User: The target is an autophagy-related protein from Petrolisthes: MVRKRDKWTFLDEYTVEERTGQAQRMRRHHPGCVPVVIARASRSRVGNMKELRVNVPGNMTLGQLHITLKDRLCLRPTDALIFLVGSSNTIVPPSSSLAYLYLQHSHIDLFLYLTYCEENALG

The starting binder is a nanobody, numbered sequentially: DVQLVESGGGVVQPGGSLRLSCVASGYIFGLYLNGWYRQAPGKEREKVAHISSLGYTLYADSAKGRFTISRDESKNTVYLQMNSLRPEDTAAYYCRADRESPSSEYWGQGTLVTVSS

A model of the two together, with the target as the first chain:
């Protein structure tokens, strides 16, 4: 069962126009990067509940972001994460670039929303 | 209750141009015309152009420099100007709109673009 994030505090605190303005300033200041909001799924046992708003290089793959995120969150090497992309909570190949995902799944506010949670796979 | 209607598709030769329109009608309060997608036979639907709430735009690499998205809010219409068309642009083109509260997405019925000699 894939865990979802029910609500983003960023969406509650700012209007669409305010969020779009912030995204555009981030894009302008960091060419080649895309603005991303990353948060833990509700009920996930790993990571931090705090929403991260960061610029990510567009040529980075989701797999590379996974590695970087585990390091920043001090997660165990055995923790496996999955990402849910955009408002439709789509699971995509790890080889997908952030630039591709940004175009395909960005919000009307110009942010890409990513939810992560642990993968509990037992075969 | 929202209806999106696309128009402007047709058959053109390589190098030609078309202008697509998508008109929103019905309850449009809080509705954001968001962009254009296309679906070629046997392929997944892909976004080719995006327009944000403040008018900032994004384009697929295959469309950059050739396609221009614009919006006329007084007419509740989003446009896609397609120039220098290529056979690989042949697809059904769909517009999309979104509303945040309640969260919902809306699609048009599509307009067919065929680029062939």
């Amino acid at each position: 069962m894939v865990r979802k994030r029910d609500k983003w505090t960023f969406l509650d605190e700012y209007t669409v126009e305010e969020r779009t303005g912030q995204a555009q300033r981030m894009r302008r200041h960091h060419p080649g990067c895309v603005p991303v909001v990353i948060a833990r799924a509700s009920r996930s046992r790993v990571g931090n509940m705090k929403e991260l708003r960061v610029n990510v290089p567009g040529n980075m793959t989701l797999g590379q972001l996974h590695i970087t995120l585990k390091d920043r969150l001090c997660l165990r090497p055995t923790d496996a994460l999955i990402f849910l992309v955009g408002s439709s909570n789509t699971i995509v190949p790890p080889s997908s670039s952030l630039a591709y995902l940004y175009l395909q799944h960005s919000h009307i506010d110009l942010f890409l929303y990513l939810t992560y949670c642990e993968e509990n796979a037992l075969g | 209750d929202v209806q999106l209607v696309e128009s402007g598709g047709g058959v053109v030769q390589p190098g030609g141009s078309l202008r697509l329109s998508c008109v929103a009608s019905g309850y449009i309060f809080g509705l954001y015309l968001n962009g254009w997608y296309r679906q070629a036979p046997g392929k997944e639907r892909e976004k080719v152009a995006h327009i944000s709430s403040l008018g900032y735009t994004l384009y697929a690499d295959s469309a950059k420099g050739r396609f221009t998205i614009s919006r006329d809010e007084s007419k509740n219409t989003v446009y896609l100007q397609m120039n220098s068309l290529r056979p690989e642009d042949t697809a059904a083109y769909y517009c999309r709109a979104d509303r945040e509260s309640p969260s919902s997405e809306y699609w048009g019925q599509g307009t067919l673009v065929t680029v062939s000699s």

Advisor: All structures and binding effects here are computed predictions, not measurements.

User: The first trial is Y32->L/S53->G/L58->V. Binder Y32 touches target V16 and I108, S53 hydrogen-bonds to target T20 and I108, and L58 rests against target Y102 and L110. What's the binding verdict?

Advisor: Unfavorable: much weaker predicted binding, so the starting design remains our reference. No reliable binding arrangement emerges. Three smaller side chains may leave gaps, but their effects cannot be separated.

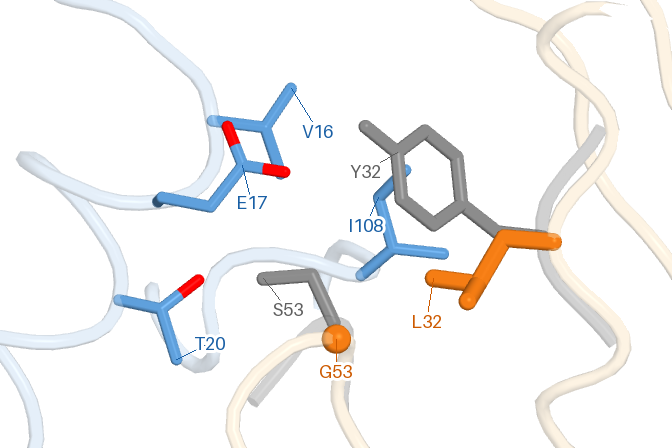
S53->G/Y32->L overlaid on the reference pose near target V16, T20 and I108, with old side chains gray, new ones orange and target residues blue. Only one of the repeated predictions is pictured each time, with dashes for its possible hydrogen bonds; the text follows the consensus of the predictions, so the two can differ.

User: Binder Y56, in CDR2, lies against target T20, Q24 and L110. Is Y56->L expected to increase affinity?

Advisor: No; a large decrease is expected, and the binder cannot be placed confidently. Leucine is hydrophobic but probably cannot cover this partly polar patch as tyrosine's broad ring does.

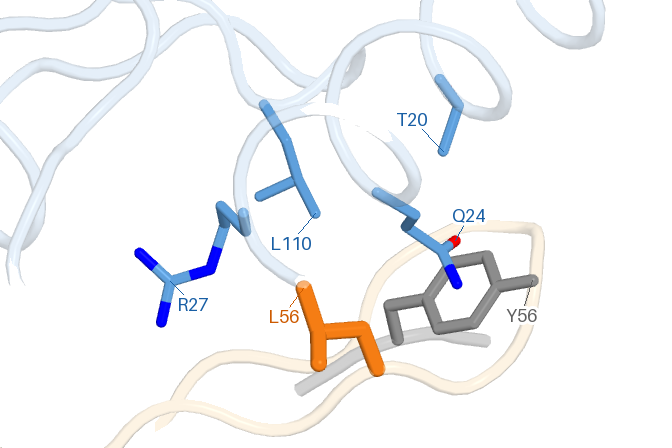
Y56->L beside target T20, Q24 and L110.

User: Would Y32->T/E100->S be a gain or a loss? Binder Y32 covers target V16 and I108, while E100, in CDR3, forms a salt bridge with target R19 and touches H107.

Advisor: A large predicted loss, with no dependable contacts to inspect. Giving up a ring and a charge together for short side chains may leave too little reaching the target.

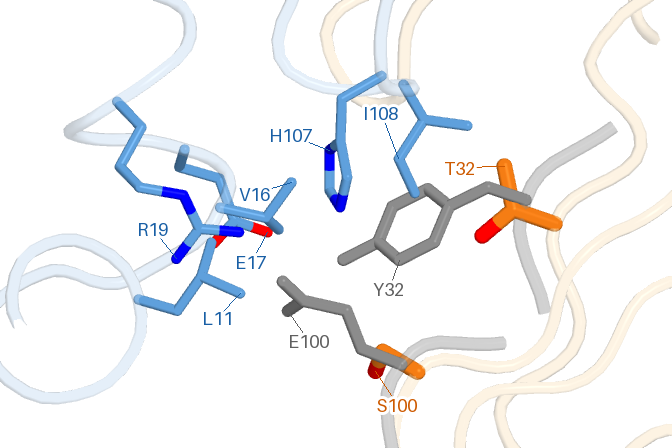
Y32->T/E100->S near target V16, R19, H107 and I108.

User: What's the verdict on Y32->R/S53->R/Y56->H? The original residues meet the target helix at V16, T20 and Q24, along with I108 and L110.

Advisor: Unfavorable: modelled binding is far weaker, and the geometry is uncertain. Arginine may crowd binder position 53, where the two backbones hydrogen-bond, though this trial isolates no cause.

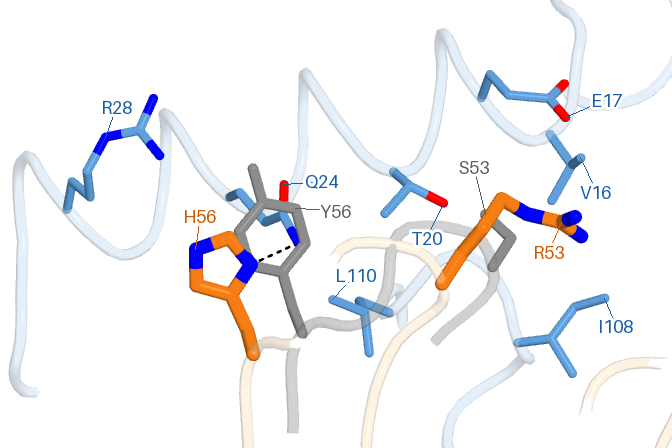
S53->R/Y56->H near target T20, Q24, I108 and L110.

User: Binder I28, in CDR1, and R99 and S103, in CDR3, make no lasting target contact. Is I28->T/R99->G/S103->E expected to increase affinity?

Advisor: Yes, an increase is expected, and this becomes the reference. Binder E103 hydrogen-bonds to target W8 and touches S87, G99 grazes target H107, and T28 still has no steady partner. Elsewhere, binder Y37 bonds to the target Q104 backbone, K47 meets target L103, and D98 bonds to target H107, while E100 loses its salt bridge and packing.

Glutamate's reach and glycine's flexibility may help CDR3 settle against the target's loops, but no single replacement can be credited.

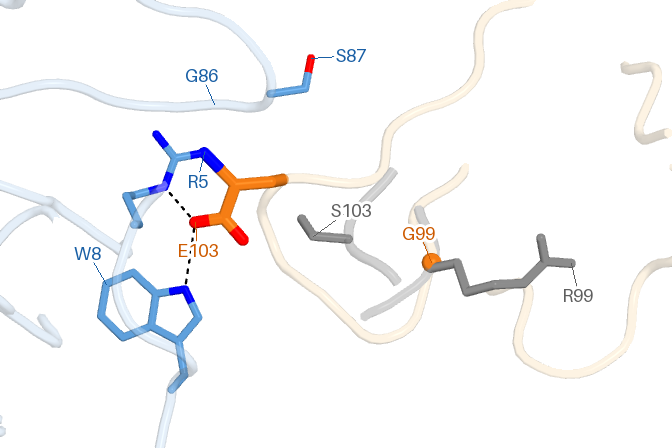
S103->E/R99->G, with the binders superimposed, near target W8, G86 and S87.

User: Would L54->I/E103->K/E105->L be a gain or a loss? Binder L54 leans on target E17 and T20, while E103 and E105 hydrogen-bond to target W8 and S87, respectively.

Advisor: A large computed loss, leaving no trustworthy complex. Neither lysine nor leucine can accept side-chain hydrogen bonds as glutamate does, which may matter alongside isoleucine's different branching.

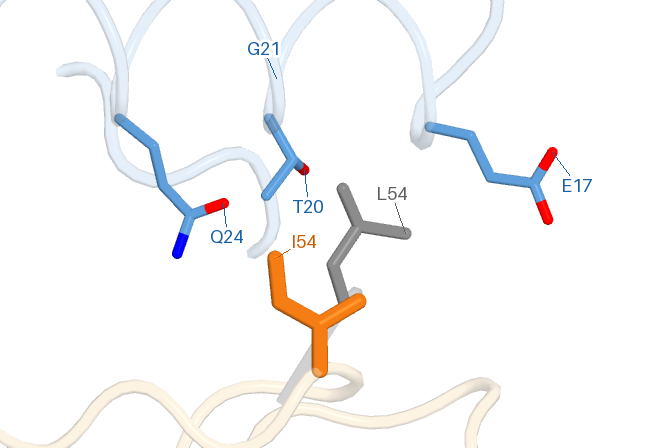
L54->I beside target E17, T20 and G21.

User: What's the verdict on Y32->R alone, replacing the CDR1 ring that touches target V16 and I108?

Advisor: Favorable: stronger predicted binding, making this the reference. Binder R32 keeps the contact with target I108 and forms a salt bridge with E17, while binder S53 regains contact with target V16. Arginine's hydrocarbon stem and charged tip seem suited to a hydrophobic spot beside an acid. Its earlier poor showing therefore probably reflects the accompanying replacements, although the reference also differs.

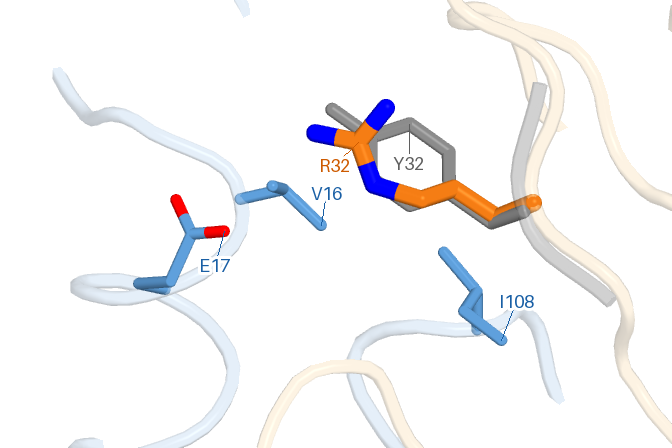
Y32->R beside target V16, E17 and I108.

User: Binder S52 sits against target L110, and E103 hydrogen-bonds to target W8. Is S52->F/E103->Y expected to increase affinity?

Advisor: No; a steep decrease is expected, without a clear binding orientation. Phenylalanine may not fit in serine's space, and tyrosine may not reproduce glutamate's bond.

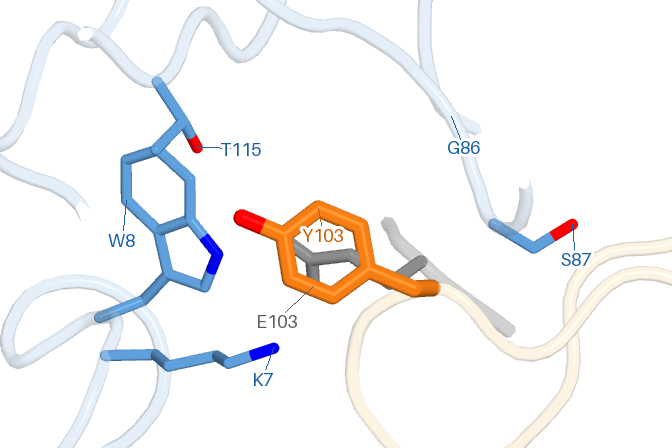
E103->Y overlaid on the reference pose near target W8 and S87.

User: Would L58->E/S104->T be a gain or a loss? Binder L58 contacts target Y102 and L110; binder S104 has no steady partner.

Advisor: A large predicted loss. The new contacts are uncertain, but pressing a charge against that hydrophobic pair is a plausible cost.

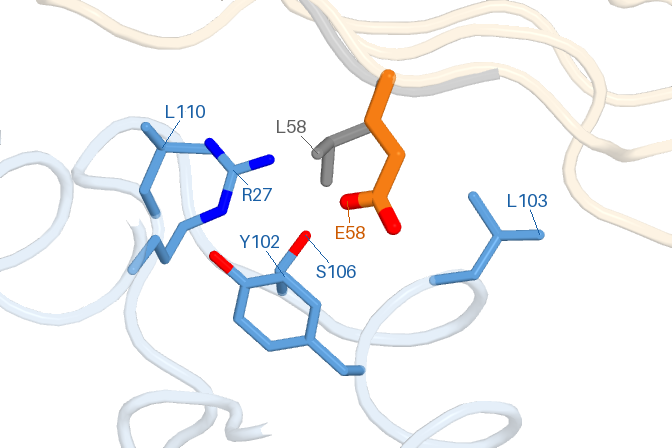
L58->E overlaid on the reference pose near target Y102 and L110.

User: What's the verdict on N34->D/L54->D/L58->I? Binder N34 skims target S106, H107 and I108, L54 meets target E17 and T20, and L58 meets target Y102 and L110.

Advisor: Unfavorable: far weaker modelled binding, with no settled arrangement. Aspartate at binder position 54 could lose packing and repel target E17, though the other replacements may contribute.

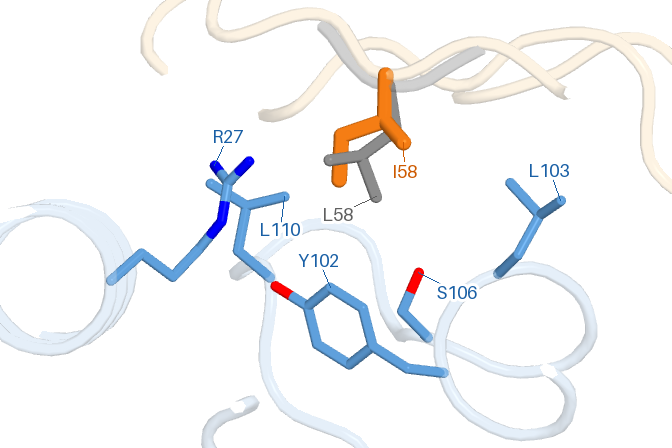
L58->I overlaid on the reference pose near target Y102 and L110.

User: Is N34->H/S101->T/P102->I expected to increase affinity? Binder N34 and S101 lightly touch target H107 and nearby residues, while P102 nestles against target W8, H107 and Y113.

Advisor: No; a large decrease is expected, and the binder's placement is unreliable. Losing proline may loosen CDR3 against those three rings, or histidine may crowd position 34.

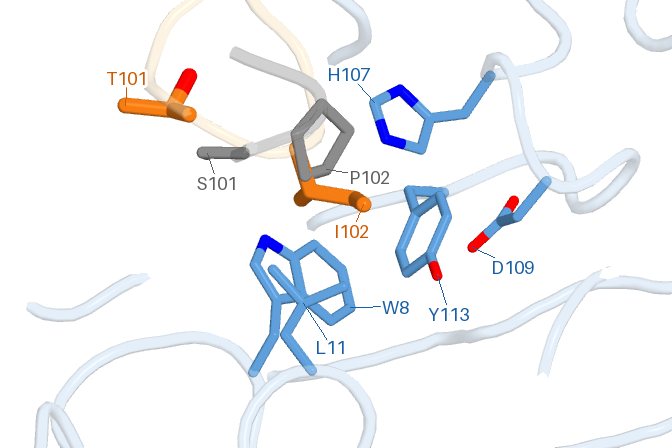
P102->I/S101->T overlaid on the reference pose near target W8, H107 and Y113.

User: Would L33->Y/R96->Y/P102->M be a gain or a loss? Binder L33 grazes target I108, R96 grazes target Q104, H105 and S106, and P102 meets those same three rings.

Advisor: A large computed loss, with no credible contacts to explain it. Proline is again removed, but two added tyrosines could also disturb the binder's loops.

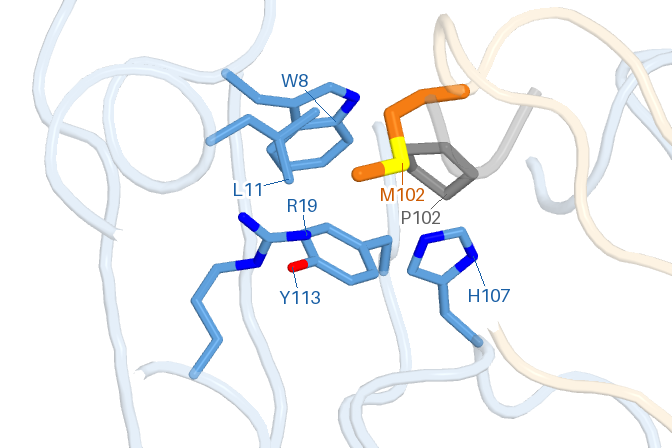
P102->M overlaid on the reference pose near target W8, H107 and Y113.

User: What's the verdict on H50->T/D98->I/E100->L? Binder D98 hydrogen-bonds to target H107 and the I108 backbone. Binder H50 brushes that loop, and E100 brushes target L11, R19 and H107.

Advisor: Unfavorable: much weaker predicted binding and no well-defined complex. Isoleucine cannot make aspartate's side-chain hydrogen bonds, a likely cost that this trial does not isolate.

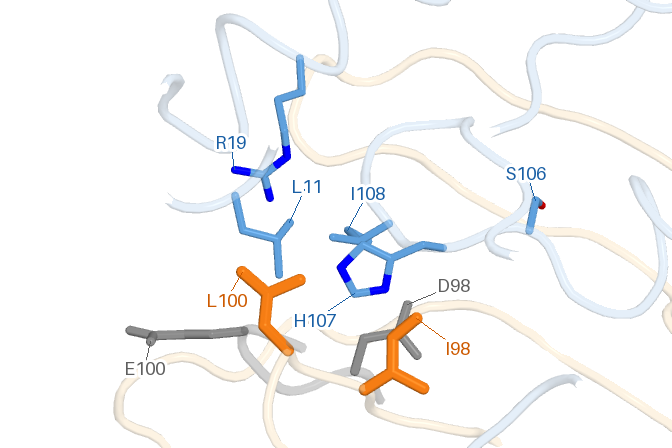
E100->L/D98->I overlaid on the reference pose near target L11, H107 and I108.

User: Is L58->N/E103->T/S104->H expected to increase affinity? Binder L58 touches target Y102 and L110, E103 bonds to target W8, and S104 lacks a consistent contact.

Advisor: No; a sharp decrease is expected, with the interface unresolved. Asparagine probably suits the hydrophobic patch poorly, and threonine may fall short of target W8.

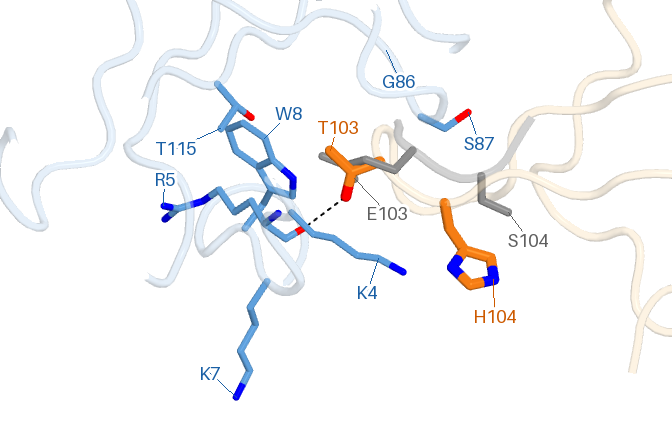
E103->T/S104->H near target K7, W8 and S87.

User: Would N34->S/E100->R be a gain or a loss? Binder N34 only skims target S106 through I108, and E100 only skims target L11, R19 and H107.

Advisor: A predicted gain, and both replacements join the reference. Binder R100 forms a salt bridge with target D12, lies against L11 and bonds to its backbone; its own backbone bonds to target H107. Binder S34 just brushes target I108. Binder K47 gains bonds to the target backbone at L103 and S106, and binder H50 gains one at target H107.

Arginine's length and charge offer a likely explanation, though the smaller serine may also let the target loop approach.

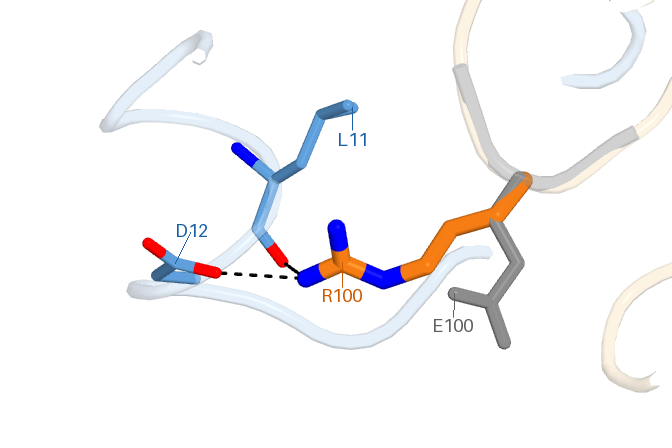
E100->R beside target L11 and D12.

User: What's the verdict on P102->Y, replacing the binder proline against target W8, H107 and Y113?

Advisor: Unfavorable: weaker predicted binding, so the reference stands. The tyrosine keeps those partners, adds target L11 and S87, and bonds to the S87 backbone. However, binder Y37 loses its bond to target Q104, and binder D98 loses its packing against target H107 and its bond to I108. The larger, less constrained residue may shift the binder, gaining local contacts at the expense of others.

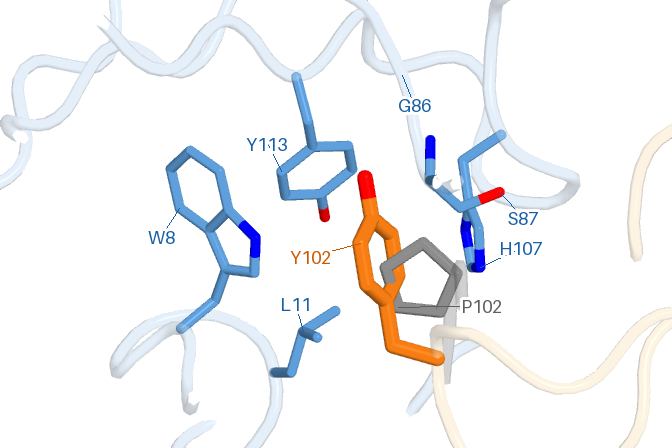
P102->Y, with the binders superimposed, near target W8, L11, S87, H107 and Y113.

User: Which design is best overall, and what does this target want?

Advisor: The best carries I28->T/Y32->R/N34->S/R99->G/E100->R/S103->E. It is predicted to bind far better than the start, with a confidently modelled interface: DVQLVESGGGVVQPGGSLRLSCVASGYTFGLRLSGWYRQAPGKEREKVAHISSLGYTLYADSAKGRFTISRDESKNTVYLQMNSLRPEDTAAYYCRADGRSPESEYWGQGTLVTVSS

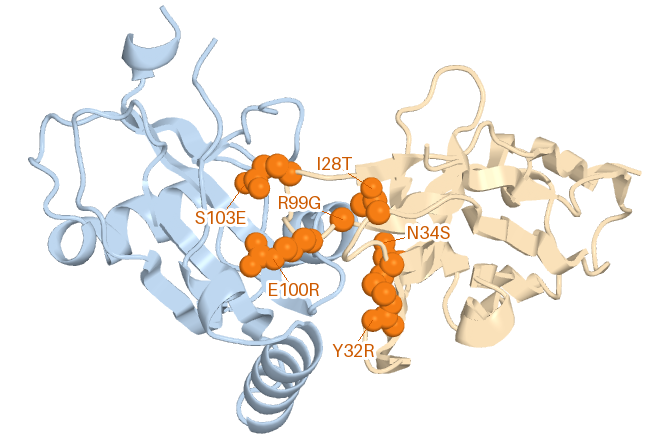
The final complex, with the target pale blue, the binder pale orange and side chains that differ from the start as orange spheres.

The predictions favor long, positive side chains at binder positions 32 and 100, facing target E17 and D12, though only R32 is tested alone. In CDR2, they favor small serines at 52 and 53, an aromatic Y56, and leucines at 54 and 58, together covering the target helix around T20 and the patch at Y102 and L110.

Polar binder residues Y37, K47, H50 and D98 hydrogen-bond to the target backbone between L103 and I108. In CDR3, the predictions also favor a compact P102 against target W8, H107 and Y113, and glutamates at 103 and 105 bonding to target W8 and S87.

They disfavor leucine at binder position 56 and tyrosine at 102. With less certainty, because the replacements come in groups, they also argue against bulk at 52 or 53, acidic or polar substitutes for the CDR2 leucines, and removing the carboxylates at 98, 103 or 105.